The target is an AsnC family transcriptional regulator from Candidatus Bathyarchaeota, possibly a single domain of it. The site spans a face of strands, the adjoining loops and one side of a helix.

Target sequence: MARAFTLITVKPGTEDRVVEAIKGIKGVKRVYRICGPYDIIAEIETSELSALRDIVEKSIRKIPENRSSLTMIVLES

The binder is a nanobody, numbered sequentially along its chain rather than by an antibody scheme.

Starting sequence: QVQLQESGGGLVQPGGSLRLSCAASGDTSGIYSIGWYRQAPGHQRELVAVKIGSRDLLYTESVKGRFTISRDNARKMVYLQMNSLKPEDTAVYYCNALARSSGLRDDELESYWGQGTQVTVSS

In silico complex, binder last:
Amino acid sequence: MARAFTLITVKPGTEDRVVEAIKGIKGVKRVYRICGPYDIIAEIETSELSALRDIVEKSIRKIPENRSSLTMIVLES
Amino acid sequence: QVQLQESGGGLVQPGGSLRLSCAASGDTSGIYSIGWYRQAPGHQRELVAVKIGSRDLLYTESVKGRFTISRDNARKMVYLQMNSLKPEDTAVYYCNALARSSGLRDDELESYWGQGTQVTVSS
Repeated sequence: MARAFTLITVKPGTEDRVVEAIKGIKGVKRVYRICGPYDIIAEIETSELSALRDIVEKSIRKIPENRSSLTMIVLES
Repeated sequence: QVQLQESGGGLVQPGGSLRLSCAASGDTSGIYSIGWYRQAPGHQRELVAVKIGSRDLLYTESVKGRFTISRDNARKMVYLQMNSLKPEDTAVYYCNALARSSGLRDDELESYWGQGTQVTVSS
């Protein structure tokens, strides 16, 4: 299994909408809204690393309200 | 409420080592993650290392291989072992916890911070 955590900042006022959008992405296991230096943390889990990278690149980073994101891939958990 | 207190910062030469400690107290049952951020003068606070749940250890790229985060659940302590320290590691290091609270929705986490501990790496 390949796993990652993505920390995201979003356009102010769009946090709940973006949380719901991310929840709908296949491979996303948990999504939390945070009051902190980031707005959202998402846990991603897929069978293959290539699928995980696709979710990050093609789904999460394409969210219009996404202002920045930091993805940390779990290696040998 | 979670309370966090850091210790172990100091002045060290390049190539040296330090071990930071973070004591967690209060209602720790809802902790989702606990870890370390740092902030250098004129910069935004940035993630260094975080332990999520019982098994996930994550590091920012600049510290991989040099820093190790660990947790002593019995003592409610989180440690950051910092080896091969560089001048660019100079910063105030903050312990952070993300935790669930009974007053929040199931998909929300509250962020809790310690007061910070200074790490200075200079010759």

All structures and binding changes here are computed from modelled interfaces, not measured. Each trial mutates the best design so far, called the reference.

## Trial 1: I52L/D56Y/R105W

In the binder's CDR2, I52 and D56 rest on target F5, and D56 forms a salt bridge with target R3. In CDR3, R105 pairs with target D16. What does I52L/D56Y/R105W do?

Predicted binding is greatly reduced, and no reliable pose emerges. Removing two charge pairs is a plausible cause, though the mutations cannot be judged separately.

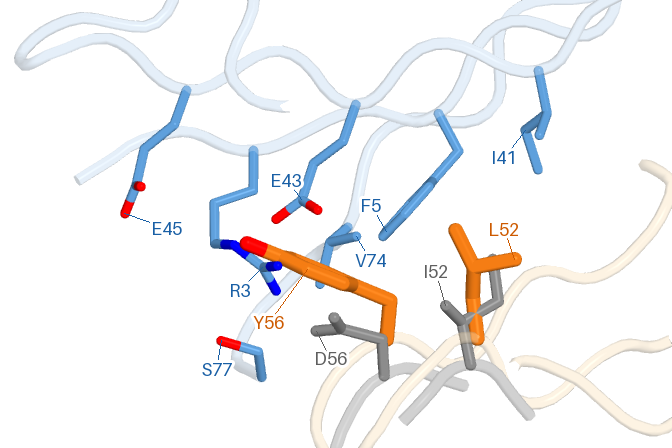
D56Y and I52L overlaid on the reference pose near target R3, F5 and V74, with old side chains gray, new ones orange and target residues blue. In every panel, a dashed line is a polar contact in that particular model; the text goes by what most predictions agree on, which may be fewer bonds.

## Trial 2: Y32R/L58I/S111Y

Binder Y32 in CDR1 lies against target Y32 and I41, L58 in CDR2 covers target F5, M72 and V74, and S111 in CDR3 grazes target C35 and G36. How does Y32R/L58I/S111Y fare?

The calculation disfavors it, and the binder's placement is uncertain. A charge on a largely nonpolar patch, or a ring beside the target loop, may fit poorly.

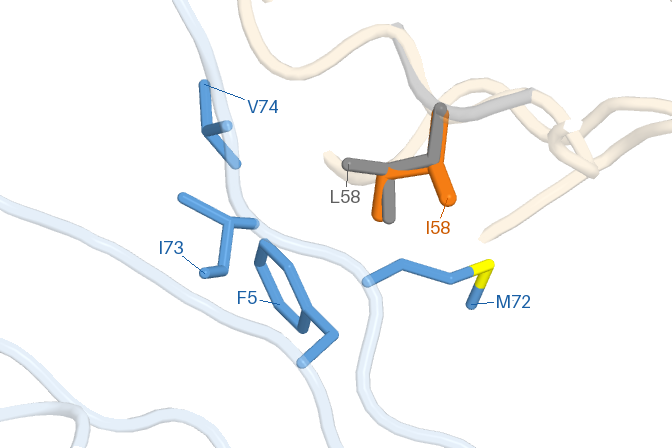
L58I overlaid on the reference pose beside target F5, M72 and V74.

## Trial 3: G30N/A99V

Neither G30 in the binder's CDR1 nor A99 in CDR3 keeps a steady hold on the target. Can G30N/A99V matter?

Predicted affinity is higher, and this becomes the reference. Neither new residue makes a lasting contact either, so contacts do not explain the gain. The pair might restrain the binder's loops.

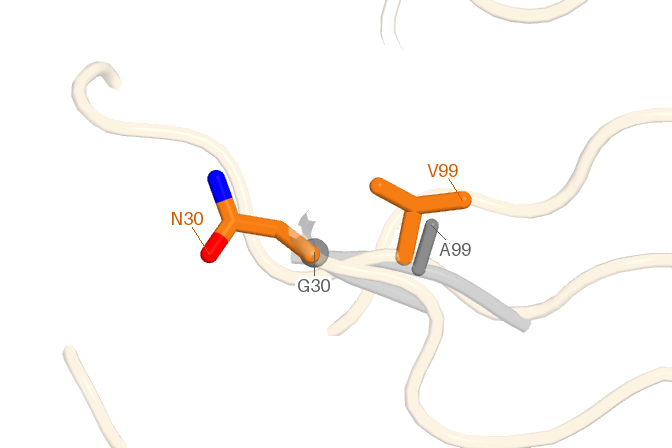
G30N and A99V, with no target residue close enough to draw.

## Trial 4: Y32F

Binder Y32 sits against target Y32 and I41. What happens when Y32F removes its hydroxyl?

Predicted binding is essentially unchanged, so the reference stays. F32 keeps target Y32 but leaves I41, and binder D107 stops packing against target K23. The hydroxyl appears dispensable.

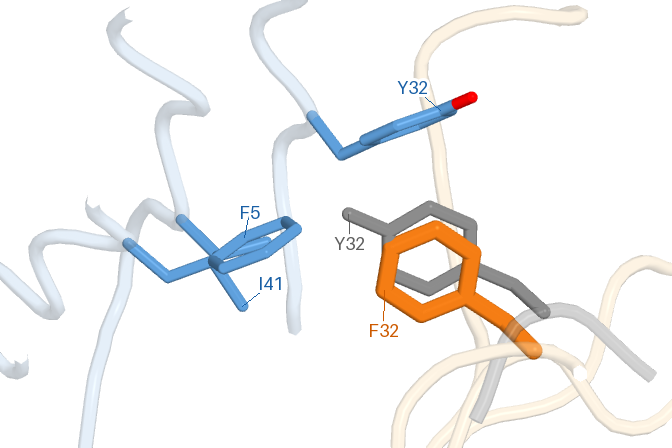
Y32F near target F5, Y32 and I41.

## Trial 5: Y32H/D56I/D107R

Binder Y32 touches target Y32 and I41, and D56 pairs with target R3. D107 in CDR3 lies near target E20, pairs with K23 and makes a backbone hydrogen bond to R33. Where does Y32H/D56I/D107R lead?

It is a far poorer predicted binder, with no dependable pose. Both acids lose their salt bridges, and R107 could be repelled by target K23.

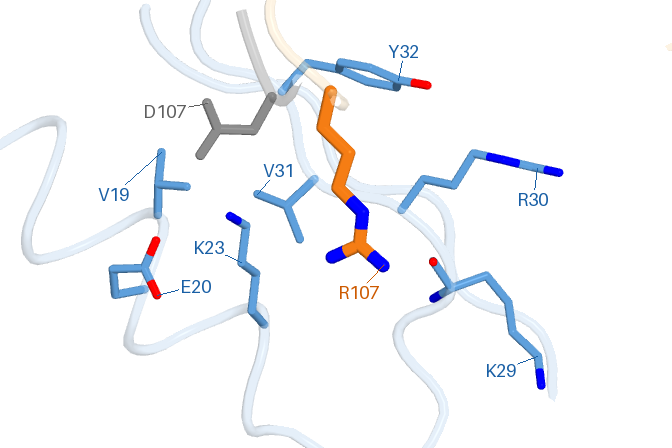
D107R overlaid on the reference pose near target E20 and K23.

## Trial 6: I52V/D56E/S111W

Binder I52 and D56 share target F5, D56 pairs with target R3, and S111 brushes target C35 and G36. What comes of I52V/D56E/S111W?

Predicted affinity is much lower, and the complex cannot be modelled with confidence. The charge is preserved, so shape may be responsible: valine is shorter, glutamate longer and tryptophan far bulkier.

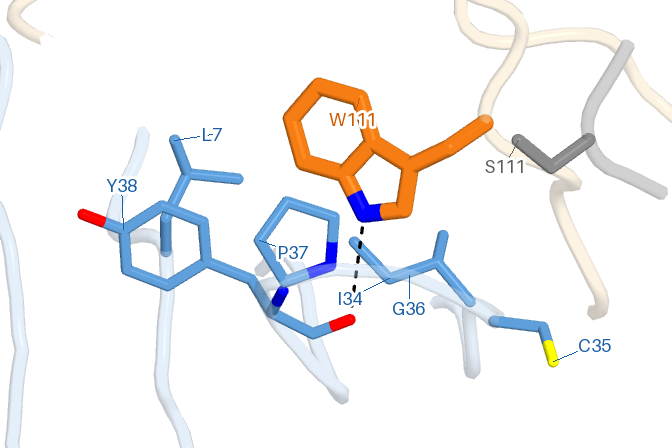
S111W beside target I34, C35, G36 and P37.

## Trial 7: L58F

Binder L58 spans target F5, M72 and V74. How does a ring serve here, in L58F?

The calculation favors it, and L58F joins the reference. F58 packs against only M72, so the gain does not come from more partners. An aromatic face may suit methionine's polarizable sulfur.

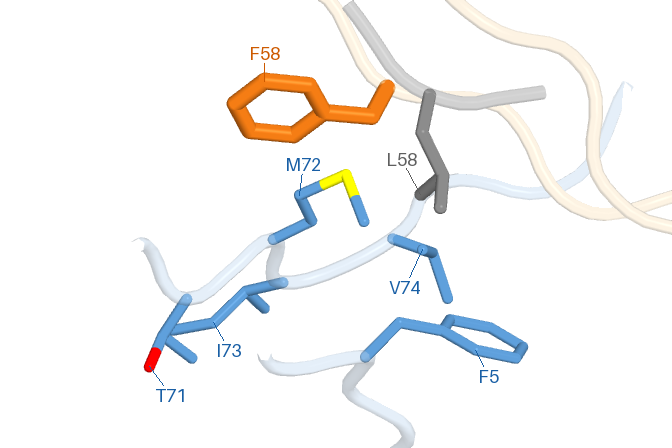
L58F near target F5, M72 and V74.

## Trial 8: Y32F

In this reference, binder Y32 touches target Y32, I41 and E43, and hydrogen bonds to E43. What does Y32F do in this setting?

Predicted affinity stays about level, and the mutation is not kept. F32 cannot make the hydrogen bond, but settles against target F5 and Y32. Binder R55 also moves away from the like charge of target R3, so losses and gains may cancel.

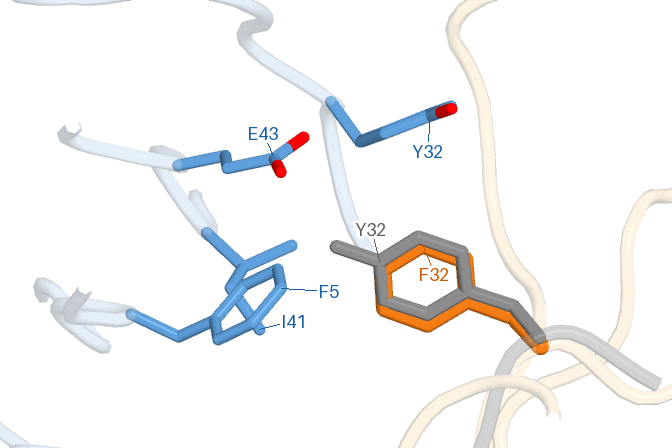
Y32F among target F5, Y32, I41 and E43.

## Trial 9: Y32W/F58Y/R105W

Binder Y32 touches target Y32, I41 and E43, F58 rests on target M72, and R105 pairs with target D16. What follows from Y32W/F58Y/R105W?

It is strongly disfavored by the calculation. W32 meets target F5, Y32 and I41, and Y58 keeps M72, but W105 finds no steady partner. Binder L98 also loses target I34, and D107 its salt bridge to K23. A loosened CDR3 is a likely explanation.

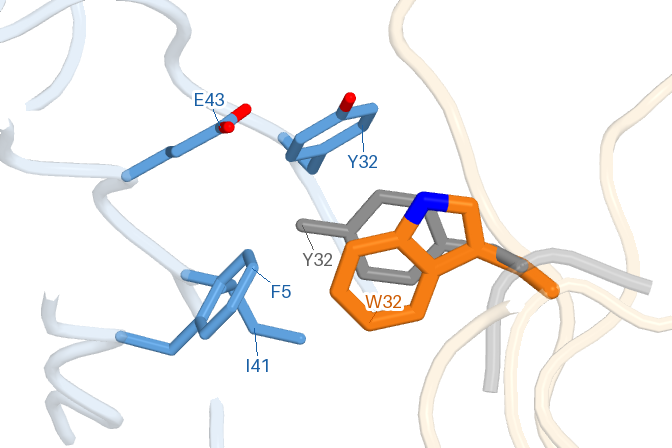
Y32W among target F5, Y32, I41 and E43.

## Trial 10: D56E/L57A

Binder D56 pairs with target R3 and touches F5 and V74. Its CDR2 neighbor L57 rests on target S77 and makes a backbone hydrogen bond to L75. What is the effect of D56E/L57A?

Predicted binding drops sharply, leaving no trustworthy pose. The longer acid may misplace the salt bridge, while alanine offers less support at the target's tail.

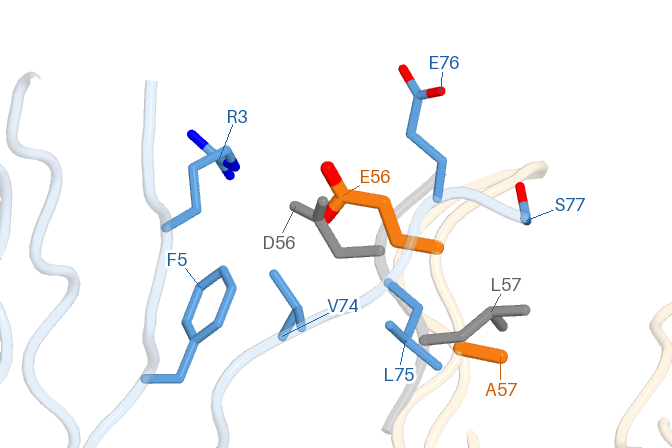
D56E and L57A overlaid on the reference pose near target R3, F5, L75 and S77.

## Trial 11: I52N/E108L/S111G

Binder I52 lies on target F5. In CDR3, E108 skims target Y32 and R33, and S111 skims C35. How does I52N/E108L/S111G compare?

This is a much poorer predicted binder, and its pose is unresolved. A polar amide may suit F5 badly, and glycine may slacken CDR3.

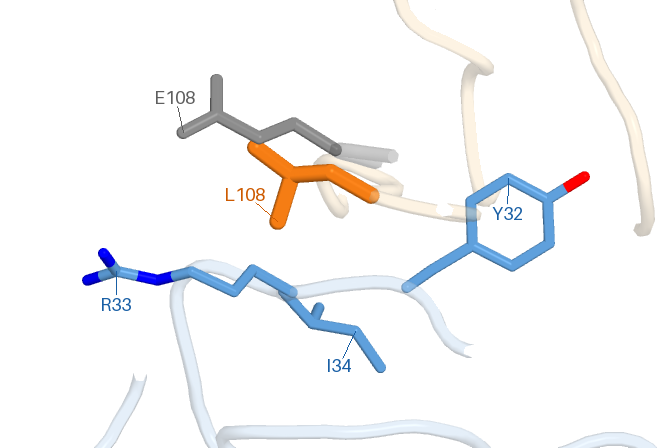
E108L overlaid on the reference pose near target Y32, R33 and I34.

## Trial 12: L57A/F58L/D107G

Binder L57 holds target L75 and S77, F58 touches M72, and D107 engages K23 and the backbone of R33. What results from L57A/F58L/D107G?

Predicted affinity is lower. A57 loses steady contact, while L58 touches target F5 and M72. G107 keeps the backbone bond, which needs no side chain, but gives up the salt bridge. Losses at both ends of the site probably contribute.

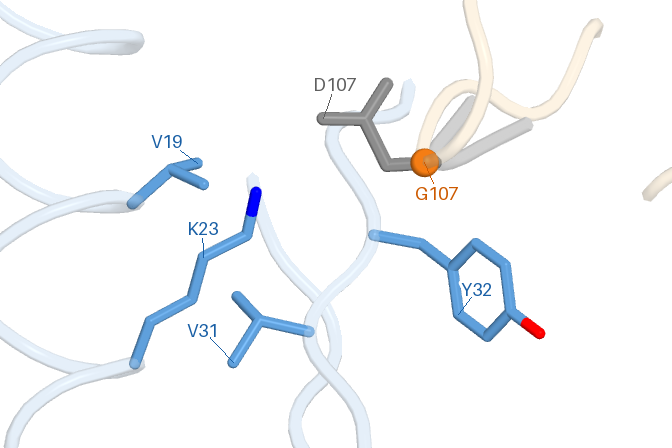
D107G near target V19, K23, V31 and Y32.

## Trial 13: V50Y

V50 in the binder's CDR2 only just reaches target M72. What does the larger side chain of V50Y bring?

Predicted binding is reduced. Y50 still only grazes M72. Elsewhere, binder L109 gains a backbone hydrogen bond to target C35 and R55 moves away from target R3, so the contacts do not account for the decline.

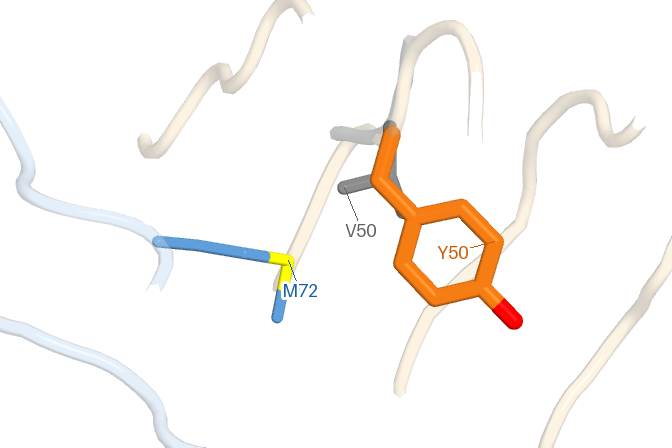
V50Y beside target M72.

## Trial 14: R100K

R100 in the binder's CDR3 lightly touches target Y32. How does R100K, which keeps the charge, perform?

The calculation disfavors it, even though K100 packs against target Y32. The contacts give no clear reason, but arginine's flat, hydrogen-bonding tip may offer something lysine lacks.

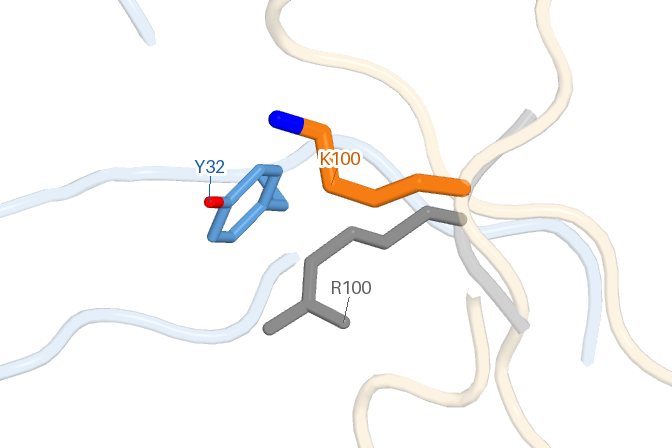
R100K beside target Y32.

## Trial 15: Y32F/V50Y/F58L

Binder Y32 touches target Y32, I41 and E43, V50 grazes target M72, and F58 rests on it. What do they give when changed together, as Y32F/V50Y/F58L?

Predicted binding is improved, and this becomes the reference. F32 keeps target Y32, Y50 has no steady contact, and L58 again spans F5, M72 and V74. Binder Y59 gains target L75, while L47 loses L70. Like charges shift too, with binder R55 leaving target R3 and D56 approaching E43.

Alone, Y32F is neutral and V50Y is disfavored, while F58L undoes an earlier gain, so the effects appear to depend on one another. Perhaps CDR2 has room for a ring at 50 or 58, but not both.

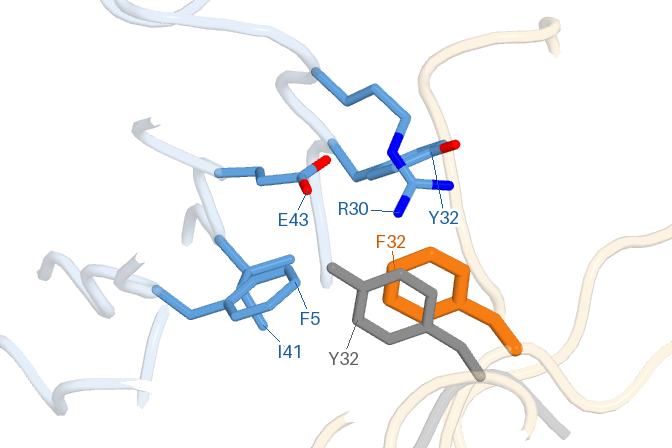
Y32F near target F5, Y32, I41 and E43.

## Trial 16: Y59R/L98W

Binder Y59 in CDR2 leans on target L75, and L98 in CDR3 on target I34. What does Y59R/L98W make of these contacts?

Predicted affinity falls steeply, and no pose is convincing. Arginine puts a charge beside a leucine, and tryptophan may crowd the loop around I34.

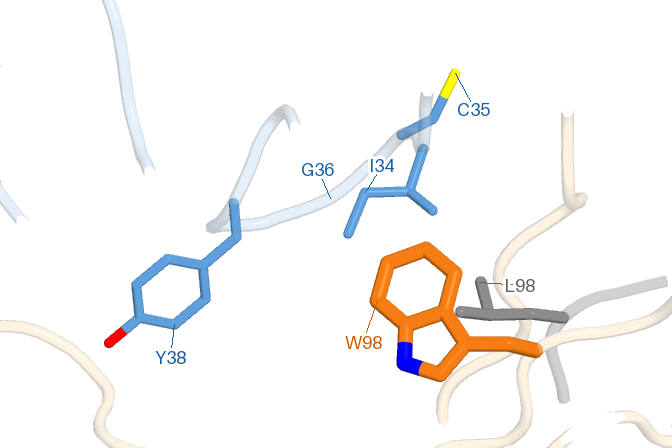
L98W near target I34, C35, G36 and Y38.

## Trial 17: I52E/R105M/D107F

Binder I52 touches target F5, while R105 and D107 pair with target D16 and K23. How does I52E/R105M/D107F turn out?

The calculation strongly disfavors it and cannot place the binder reliably. It puts an acid against an aromatic ring and removes both salt bridges to the helix, either of which could be costly.

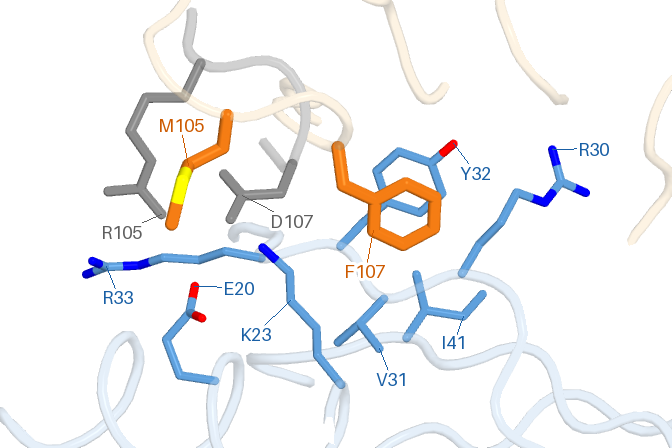
D107F and R105M overlaid on the reference pose near target E20, K23 and R33.

## What the target asks of a binder

The best design comes from trial 15 and carries G30N/Y32F/V50Y/A99V. It is a far better predicted binder than the start, with a moderately confident modelled interface.

Final sequence: QVQLQESGGGLVQPGGSLRLSCAASGDTSNIFSIGWYRQAPGHQRELVAYKIGSRDLLYTESVKGRFTISRDNARKMVYLQMNSLKPEDTAVYYCNALVRSSGLRDDELESYWGQGTQVTVSS

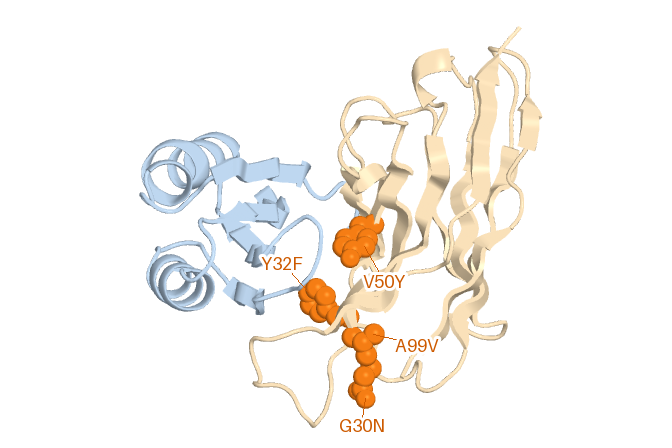
The final complex, with the target pale blue, the binder pale orange and side chains that differ from the start as orange spheres.

The predictions favor nonpolar packing flanked by matched charges. Binder I52 and L58 cover the patch of target F5, M72 and V74, with L58 preferred in the company of F32 and Y50. Phenylalanine or tyrosine at binder position 32 meets target Y32, where R100 is favored over lysine. L98 and L109 cover target I34, and framework Y37, R45 and W113 surround target P37. Backbone hydrogen bonds join binder L57 to target L75, and D107 and L109 to target R33. Away from the interface, the N30/V99 pair is also favored.

The modelled charge pairs are binder D56 with target R3, R105 with D16, and D107 with K23. Every variant altering one is disfavored, although each also carries other mutations. With the same caveat, the predictions argue against polar residues at binder position 52, trimming L57, and large rings at 98 or 111.